# Nanobody swaps against the flagellar assembly factor FliW

The target was the flagellar assembly factor FliW from Nitrosomonadales.

Target sequence: MKFTLTRFGSEVVDIDPQTVVSFPRGIAPFDKCTQYKLFHEEGKPSVFWLQSLDEADILFSVTDPSLLNLNYDVTLSEEEQALLEAEPGEELLLAVILYKNEMGVQANSRAPIILNINKRLGLQKTLQEIELQVSIKGS

Starting nanobody, numbered sequentially rather than by an antibody scheme: QVQLVESGGGLVQAGGSLRLSCAASGFKVSEHIMAWYRQAPGKEREWVAAIMGGSNRTKYADSVKGRFTISRDNAKNTVYLQMNSLKPEDTAVYYCYVMYDGHYWGQGTQVTVSA

In silico complex, binder last:
Amino acid sequence: MKFTLTRFGSEVVDIDPQTVVSFPRGIAPFDKCTQYKLFHEEGKPSVFWLQSLDEADILFSVTDPSLLNLNYDVTLSEEEQALLEAEPGEELLLAVILYKNEMGVQANSRAPIILNINKRLGLQKTLQEIELQVSIKGS
Amino acid sequence: QVQLVESGGGLVQAGGSLRLSCAASGFKVSEHIMAWYRQAPGKEREWVAAIMGGSNRTKYADSVKGRFTISRDNAKNTVYLQMNSLKPEDTAVYYCYVMYDGHYWGQGTQVTVSA
């Protein structure tokens, strides 16, 4: 599948459909953009983009929250587990969206992205309270 | 504390116009993705329009493209939704939204479009 990236001067890339991650509920505020691809940002090994394949102008910069000393103790609901097709013992990955303000680069730390890489499924989970602490369970 | 307060809703005849306002506090509207959602009776809340942080780039749902315009006034820390050529199917509660360090929503303002 050919896709035009708008962030870097309209570069055309070939997307393997088998590498696309589906977000059944989208990534807010774009709830109808459900198909994404992770792209590596050259020169910044810890930063990736989640590029929408539904709307070329929509992308999110993301990073591994552990690199920001963000550790989550989050329990998925039955519905969230079903949306991710999560199985017992399956390792799920986390990402956080980056944004910039006057104090520099910040993270969307209360709405992490949860990825089941083996199933190519993703979910943005809203945290009702800050659950940011060092995880004793293996982070 | 992040707060969003919507205003400007009301009753309008089809073909008419309304301008919604969202007064924000606790963050700068210029630095974050701001959006409007709406929820009609018996339907799920849906995204309508967004304006990007750091720029004035805007995006619209297909159902409102060409009729609605999102904008912001950084000095007043306020986001607007100009709604033109209103149709009865635009009847909904309209919610202001920000992606700050999480998701934040206003209380909503009712828009009713009569035939």
């Amino acid at each position: 599948m050919k896709f035009t990236l708008t962030r870097f001067g309209s570069e055309v890339v070939d997307i393997d459909p088998q590498t696309v991650v589906s977000f059944p509920r989208g990534i807010a505020p774009f709830d109808k953009c459900t198909q994404y691809k992770l792209f590596h940002e050259e020169g910044k090994p810890s930063v990736f983009w989640l590029q929408s394949l539904d709307e070329a102008d929509i992308l999110f910069s993301v990073t591994d929250p552990s690199l920001l000393n963000l550790n989550y103790d989050v329990t998925l609901s039955e519905e969230e587990q079903a949306l991710l097709e999560a199985e017992p013992g399956e390792e799920l990955l986390l990402a956080v969206i980056l944004y910039k303000n006057e104090m520099g680069v910040q993270a969307n730390s209360r709405a992490p992205i949860i990825l089941n890489i083996n199933k190519r499924l993703g979910l943005q989970k809203t945290l009702q309270e800050i659950e940011l602490q060092v995880s004793i369970k293996g982070s | 504390q992040v707060q969003l307060v919507e205003s400007g809703g009301g009753l309008v005849q089809a073909g008419g116009s309304l301008r919604l306002s969202c007064a924000a506090s606790g963050f700068k509207v210029s630095e974050h993705i701001m959006a409007w959602y709406r929820q009609a009776p018996g339907k799920e809340r849906e995204w309508v329009a967004a304006i990007m942080g750091g720029s004035n780039r805007t995006k619209y749902a297909d159902s409102v493209k060409g009729r609605f315009t999102i904008s912001r006034d950084n000095a007043k820390n306020t986001v607007y939704l100009q709604m033109n050529s209103l149709k009865p199917e635009d009847t909904a509660v309209y919610y202001c939204y920000v992606m700050y360090d999480g998701h934040y929503w206003g209380q909503g303002t009712q828009v009713t479009v009569s035939a």

All structures and binding outcomes here were computational predictions, and none was measured.

## Met52Phe+Asp101Glu+His103Trp

Met52Phe+Asp101Glu+His103Trp was predicted to diminish binding sharply relative to the starting nanobody. In CDR2, Met52 had rested against target Phe30. In CDR3, Asp101 had paired its backbone with target Ser109 and Arg110 and formed a salt bridge to that arginine, while His103 lay against target Ala111 and Thr126. The mutant could not be placed reliably, so crowding by the larger side chains was only a guess.

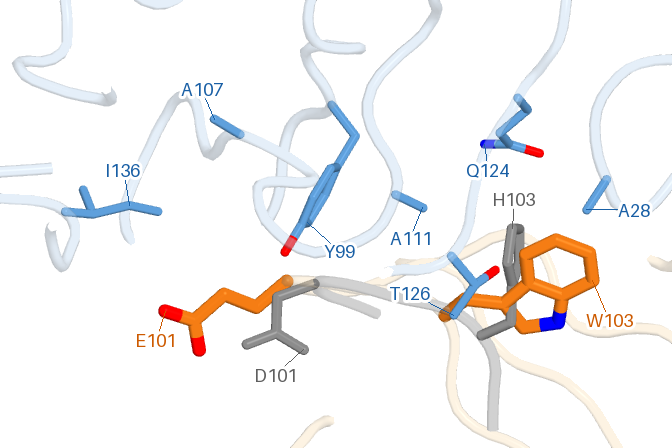
His103Trp and Asp101Glu, with old side chains gray, new ones orange and target residues blue, including Tyr99, Ala111 and Thr126. Throughout, dashed lines are the polar contacts of just the one model drawn; the text counts only contacts that most of the models share.

## Ala50Gly+Gly102Asn

With Ala50Gly+Gly102Asn, computed binding went down steeply. The CDR2 swap removed the methyl group that had met target Phe30, and the CDR3 swap added a side chain where glycine had grazed target Asn108, Arg110 and Ala111. No dependable complex emerged, and the starting design stayed.

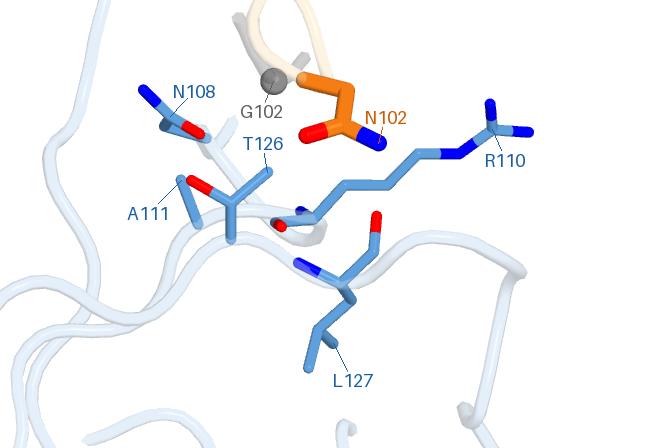
Gly102Asn laid onto the earlier pose, near target Asn108, Arg110 and Ala111.

## Lys28Leu+Ile33Lys

Lys28Leu+Ile33Lys came out far behind the start in the prediction. In CDR1, Lys28 had formed a salt bridge with target Glu102, and Ile33 had covered target Pro29 and Phe60. Removing a charge pair while pushing a charge into a hydrophobic patch was plausibly costly, although the mutant's position was too uncertain to confirm this.

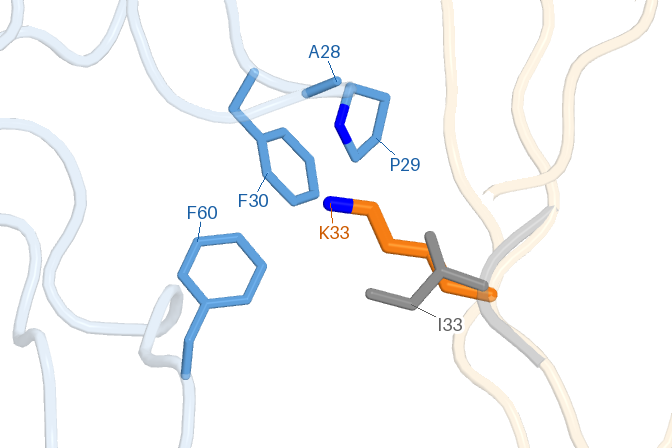
Ile33Lys laid onto the earlier pose, beside target Pro29, Phe30 and Phe60.

## Gly54Asn+Tyr100Gly+His103Asn

Gly54Asn+Tyr100Gly+His103Asn was predicted to boost binding greatly and became the running best. Where Tyr100 had only brushed target Tyr99 and Asn108, Gly100 made a backbone hydrogen bond to Asn108. Asn103 traded the histidine's packing for hydrogen bonds to target Asn108 and Gln124, while position 54 in CDR2 had no lasting contact either way.

Elsewhere, the backbone of binder Asp101 gained a hydrogen bond to target Tyr99, and binder Glu31 gained one to the backbone of target Glu102. CDR3 seemed to have found a better polar fit, though no single swap could take the credit.

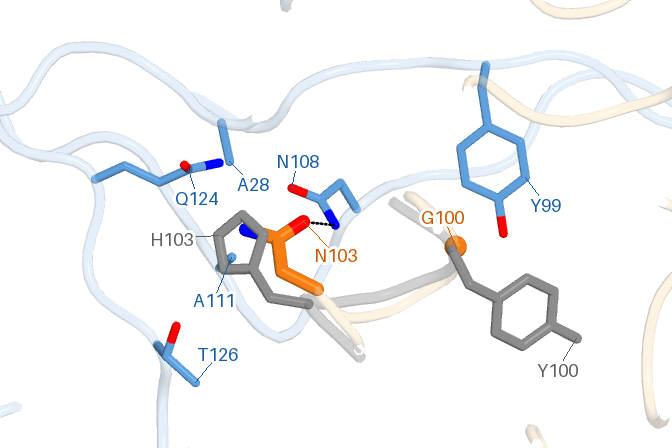
His103Asn and Tyr100Gly with target Tyr99, Asn108 and Gln124.

## Lys28Glu+Ile33His+Lys59Arg+Asn103Tyr

Lys28Glu+Ile33His+Lys59Arg+Asn103Tyr was expected to reduce affinity severely and was dropped. With no trustworthy pose, only the old contacts offered clues. Glu28 might have repelled target Glu102, His33 brought polarity to target Pro29, and Tyr103 removed the amide that had bonded to target Asn108 and Gln124. Arg59 at least preserved the charge facing target Asp57.

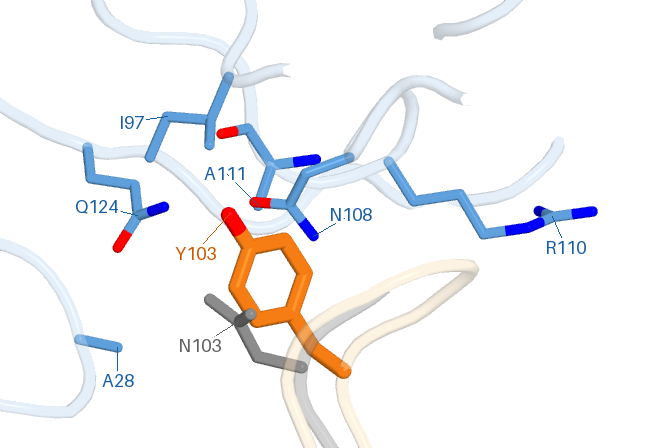
Asn103Tyr laid onto the earlier pose, among target Asn108, Arg110 and Gln124.

## Gly100Phe+Asp101Glu+Tyr104Asp

Computed binding fell a long way with Gly100Phe+Asp101Glu+Tyr104Asp, leaving the running best unchanged. The backbone hydrogen bonds at CDR3 positions 100 and 101 survived, and position 104 still only skimmed target Arg110. Glu101, however, lacked the aspartate's salt bridge to that arginine. Its extra methylene may have fitted poorly, but the contacts hardly explained so large a loss.

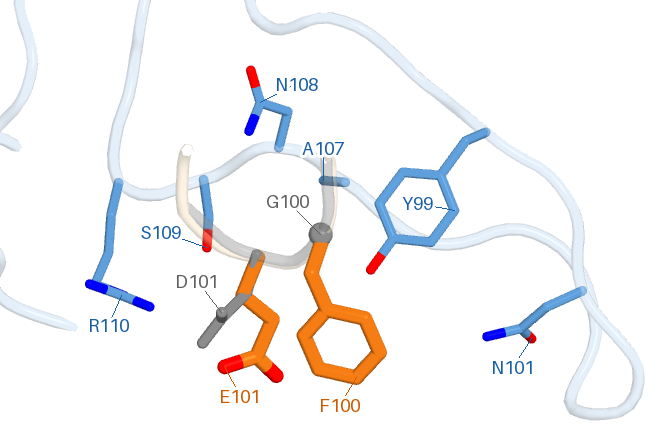
Asp101Glu and Gly100Phe with target Tyr99, Asn108, Ser109 and Arg110.

## Ser55Thr+Arg57Ile

Ser55Thr+Arg57Ile came out ahead in the prediction, and both CDR2 swaps were carried forward. Position 55 had no persistent contact before or after. Binder Arg57 had formed a salt bridge with target Asp57, which the isoleucine scarcely reached. That bridge was apparently dispensable, but the contacts did not account for the gain.

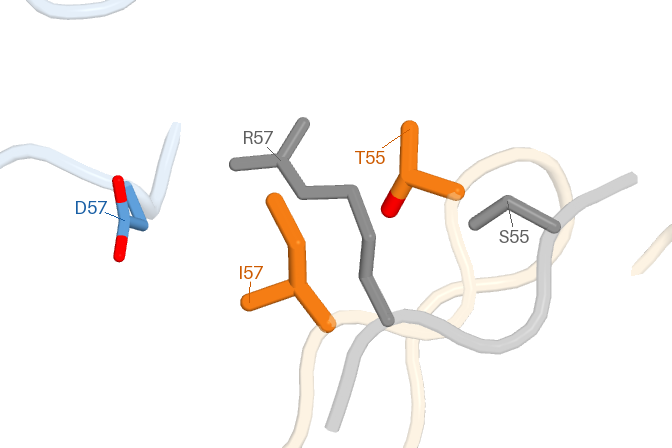
Arg57Ile and Ser55Thr with target Asp57.

## Glu31Arg+Gly100His+Asp101Glu+Asn103Arg

Glu31Arg+Gly100His+Asp101Glu+Asn103Arg was predicted to diminish binding heavily against the new running best. Arg31 might have relieved the like-charge approach of binder Glu31 to target Glu102. However, the mutant also lengthened the acid paired with target Arg110 and replaced the asparagine bonded to target Asn108. A disturbed CDR3 was a reasonable suspicion, with no reliable complex to check it.

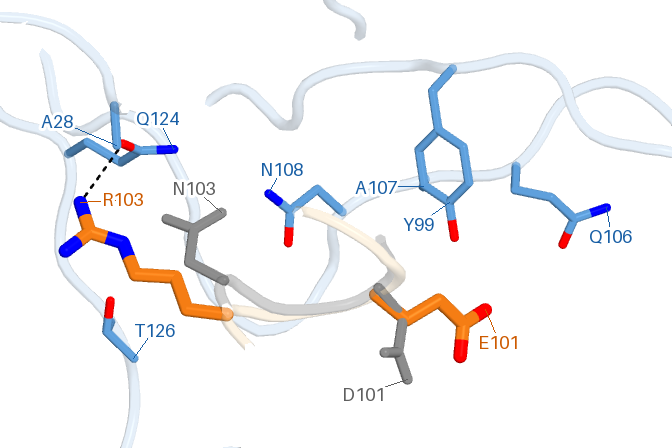
Asp101Glu and Asn103Arg with target Tyr99, Asn108 and Gln124.

## Ala50Leu+Tyr97Pro+Gly102Ser+Tyr104Trp

The prediction put Ala50Leu+Tyr97Pro+Gly102Ser+Tyr104Trp far behind, without settling on a binding mode. Ala50 had sat against target Phe30, where leucine may have been too large. Proline removed the Tyr97 ring from target Ala28 and Pro29 and could have distorted the binder's backbone. Gly102 had hydrogen-bonded to target Asn108 and Tyr104 had lightly met target Arg110, but their share of the loss was unclear.

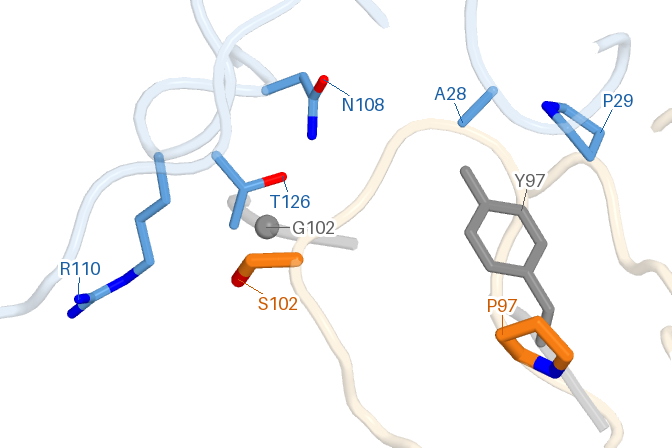
Gly102Ser and Tyr97Pro laid onto the earlier pose, with target Ala28, Pro29 and Asn108.

## Lys59Tyr+Gly100Pro+Asp101Gly

Lys59Tyr+Gly100Pro+Asp101Gly was expected to reduce affinity greatly and was not kept. Tyrosine could not replace the salt bridges from binder Lys59 to target Glu55 and Asp57. In CDR3, a rigid proline followed by a flexible glycine may have upset the backbone bonds to target Tyr99 and Asn108 through Arg110. The mutant's own placement remained uncertain.

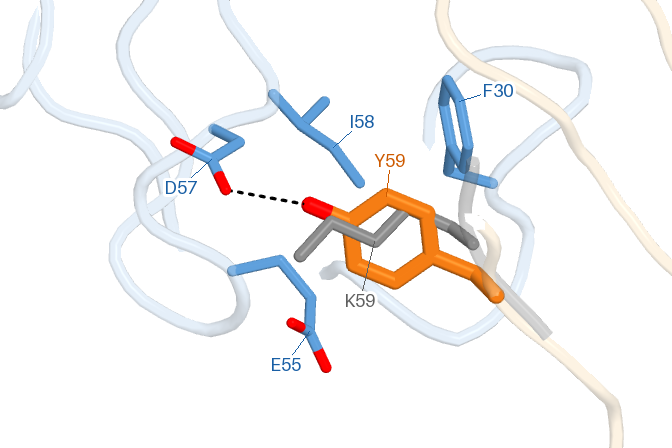
Lys59Tyr with target Phe30, Glu55, Asp57 and Ile58.

## Ile33Val+Gly102Asn

Computed binding went down with Ile33Val+Gly102Asn, so the running best held. The smaller Val33 still met target Pro29. Asn102 leaned on target Arg110 instead of making glycine's backbone hydrogen bond to target Asn108, and binder Asp101 lost its salt bridge to that arginine. Either thinner hydrophobic packing or a poor fit of asparagine could have contributed.

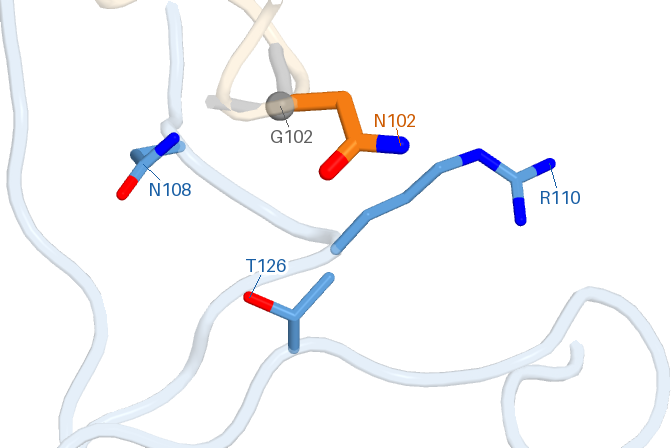
Gly102Asn with target Asn108, Arg110 and Thr126.

## Ser30Tyr+Glu31Asp+Met52Leu+Gly53Ala

Ser30Tyr+Glu31Asp+Met52Leu+Gly53Ala was expected to enhance affinity and became the running best. In CDR1, the shorter Asp31 stayed against target Asn101 but shed both the like-charge approach to target Glu102 and the hydrogen bond to its backbone. Leu52 maintained the hydrophobic contact with target Phe30, while binder positions 30 and 53 made no consistent contact. The gain could not be assigned to any one swap.

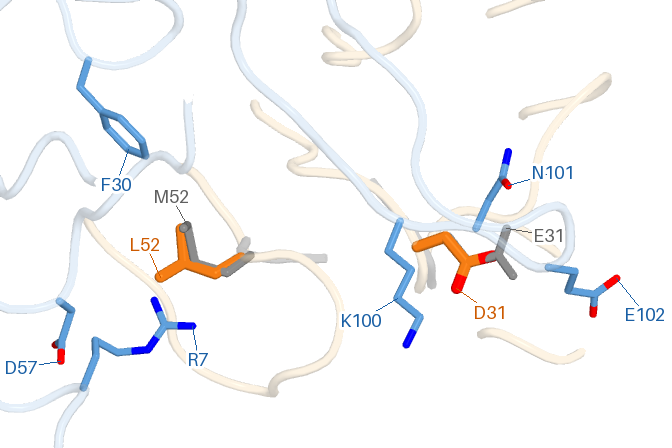
Glu31Asp and Met52Leu with target Phe30, Asn101 and Glu102.

## Gly100Ala+Gly102Thr

Gly100Ala+Gly102Thr came out about level in the prediction and was not adopted. Ala100 kept the backbone hydrogen bond to target Asn108, while Thr102 gave up its own and settled against target Arg110. Asn102 had made the same exchange, so losing that bond probably did not by itself explain the earlier decline.

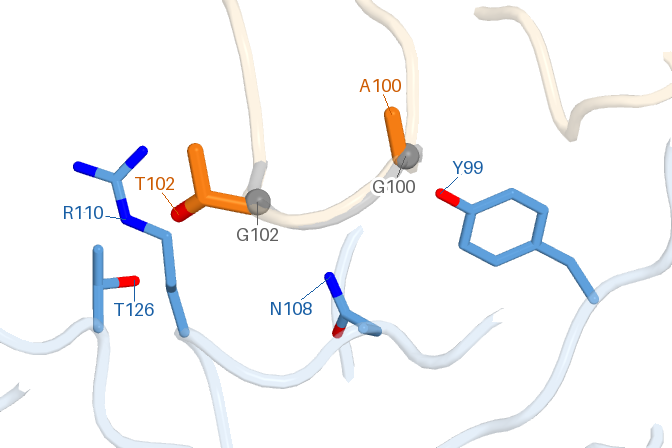
Gly100Ala and Gly102Thr with target Tyr99, Asn108 and Arg110.

## Asp31Glu+Gly100Tyr

Asp31Glu+Gly100Tyr left computed binding essentially unchanged, and the running best stood. Both swaps restored starting residues. Glu31 regained its hydrogen bond to the backbone of target Glu102 along with the like-charge approach, and Tyr100 kept the backbone bond to target Asn108. Unless the reversions cancelled each other, the earlier gains probably owed more to the accompanying swaps than to Asp31 or Gly100.

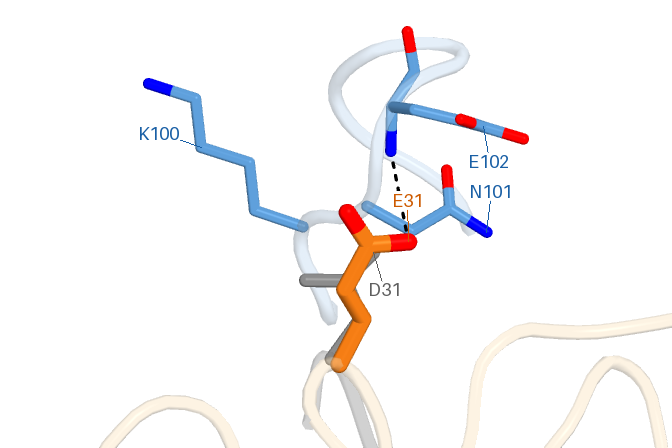
Asp31Glu with target Lys100, Asn101 and Glu102.

## Ile57Val+Gly100Ala+Asp101Gln+Asn103Asp

Ile57Val+Gly100Ala+Asp101Gln+Asn103Asp was predicted to diminish binding sharply. Binder Ile57 had by now settled against target Arg7 and Asp57, and valine retained only the latter. Ala100 and Gln101 preserved the backbone bonds, but Asp103 bonded to target Thr126 instead of Asn108, and binder Tyr97 lost touch with target Ala28. Since Ala100 had been tolerated before, suspicion fell on the other swaps.

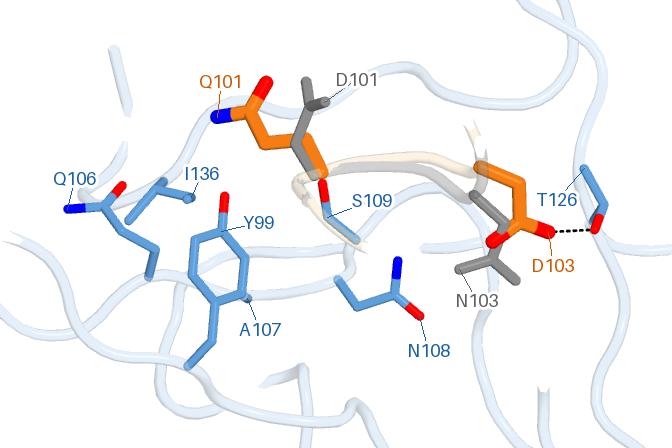
Asp101Gln and Asn103Asp with target Tyr99, Asn108, Ser109 and Thr126.

## The overall best and what FliW wanted

The best design carried Ser30Tyr+Glu31Asp+Met52Leu+Gly53Ala+Gly54Asn+Ser55Thr+Arg57Ile+Tyr100Gly+His103Asn. It came out far ahead of the start in the prediction, with a confidently modelled interface.

Final sequence: QVQLVESGGGLVQAGGSLRLSCAASGFKVYDHIMAWYRQAPGKEREWVAAILANTNITKYADSVKGRFTISRDNAKNTVYLQMNSLKPEDTAVYYCYVMGDGNYWGQGTQVTVSA

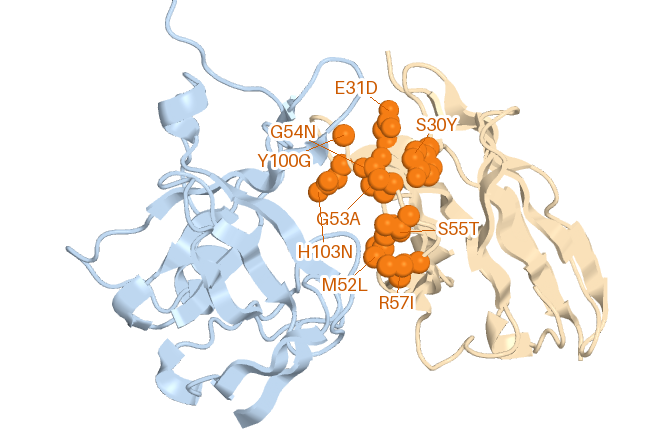
The whole final complex, with the target pale blue, the binder pale orange and side chains that differ from the start as orange spheres.

The predictions favored a hydrophobic cradle for the target's Pro29 and Phe30 loop, built from binder Ile33, Ala35, Ala50 and Leu52 with the aromatic Tyr37, Trp47 and Tyr97. They also favored keeping positive charges opposite the target's acidic loops, with binder Lys28 at target Glu102 and binder Lys59 at target Glu55 and Asp57.

In CDR3, they favored backbone hydrogen bonds to target Tyr99 and Asn108 through Arg110, with a short acid at 101 and a small neutral amide at 103. Every mutant replacing Asp101 fell far behind, although its salt bridge was absent from the final model. Binder position 100 accepted glycine, alanine or tyrosine, 102 glycine or threonine, and 31 either acid.

Because swaps always came in groups, the warnings remained inferences. On the binder, the predictions argued against polar or charged residues at 33, resizing Ala50, proline in CDR3, asparagine at 102, bulk or charge at 103, and giving up Asp101 or the lysines at 28 and 59.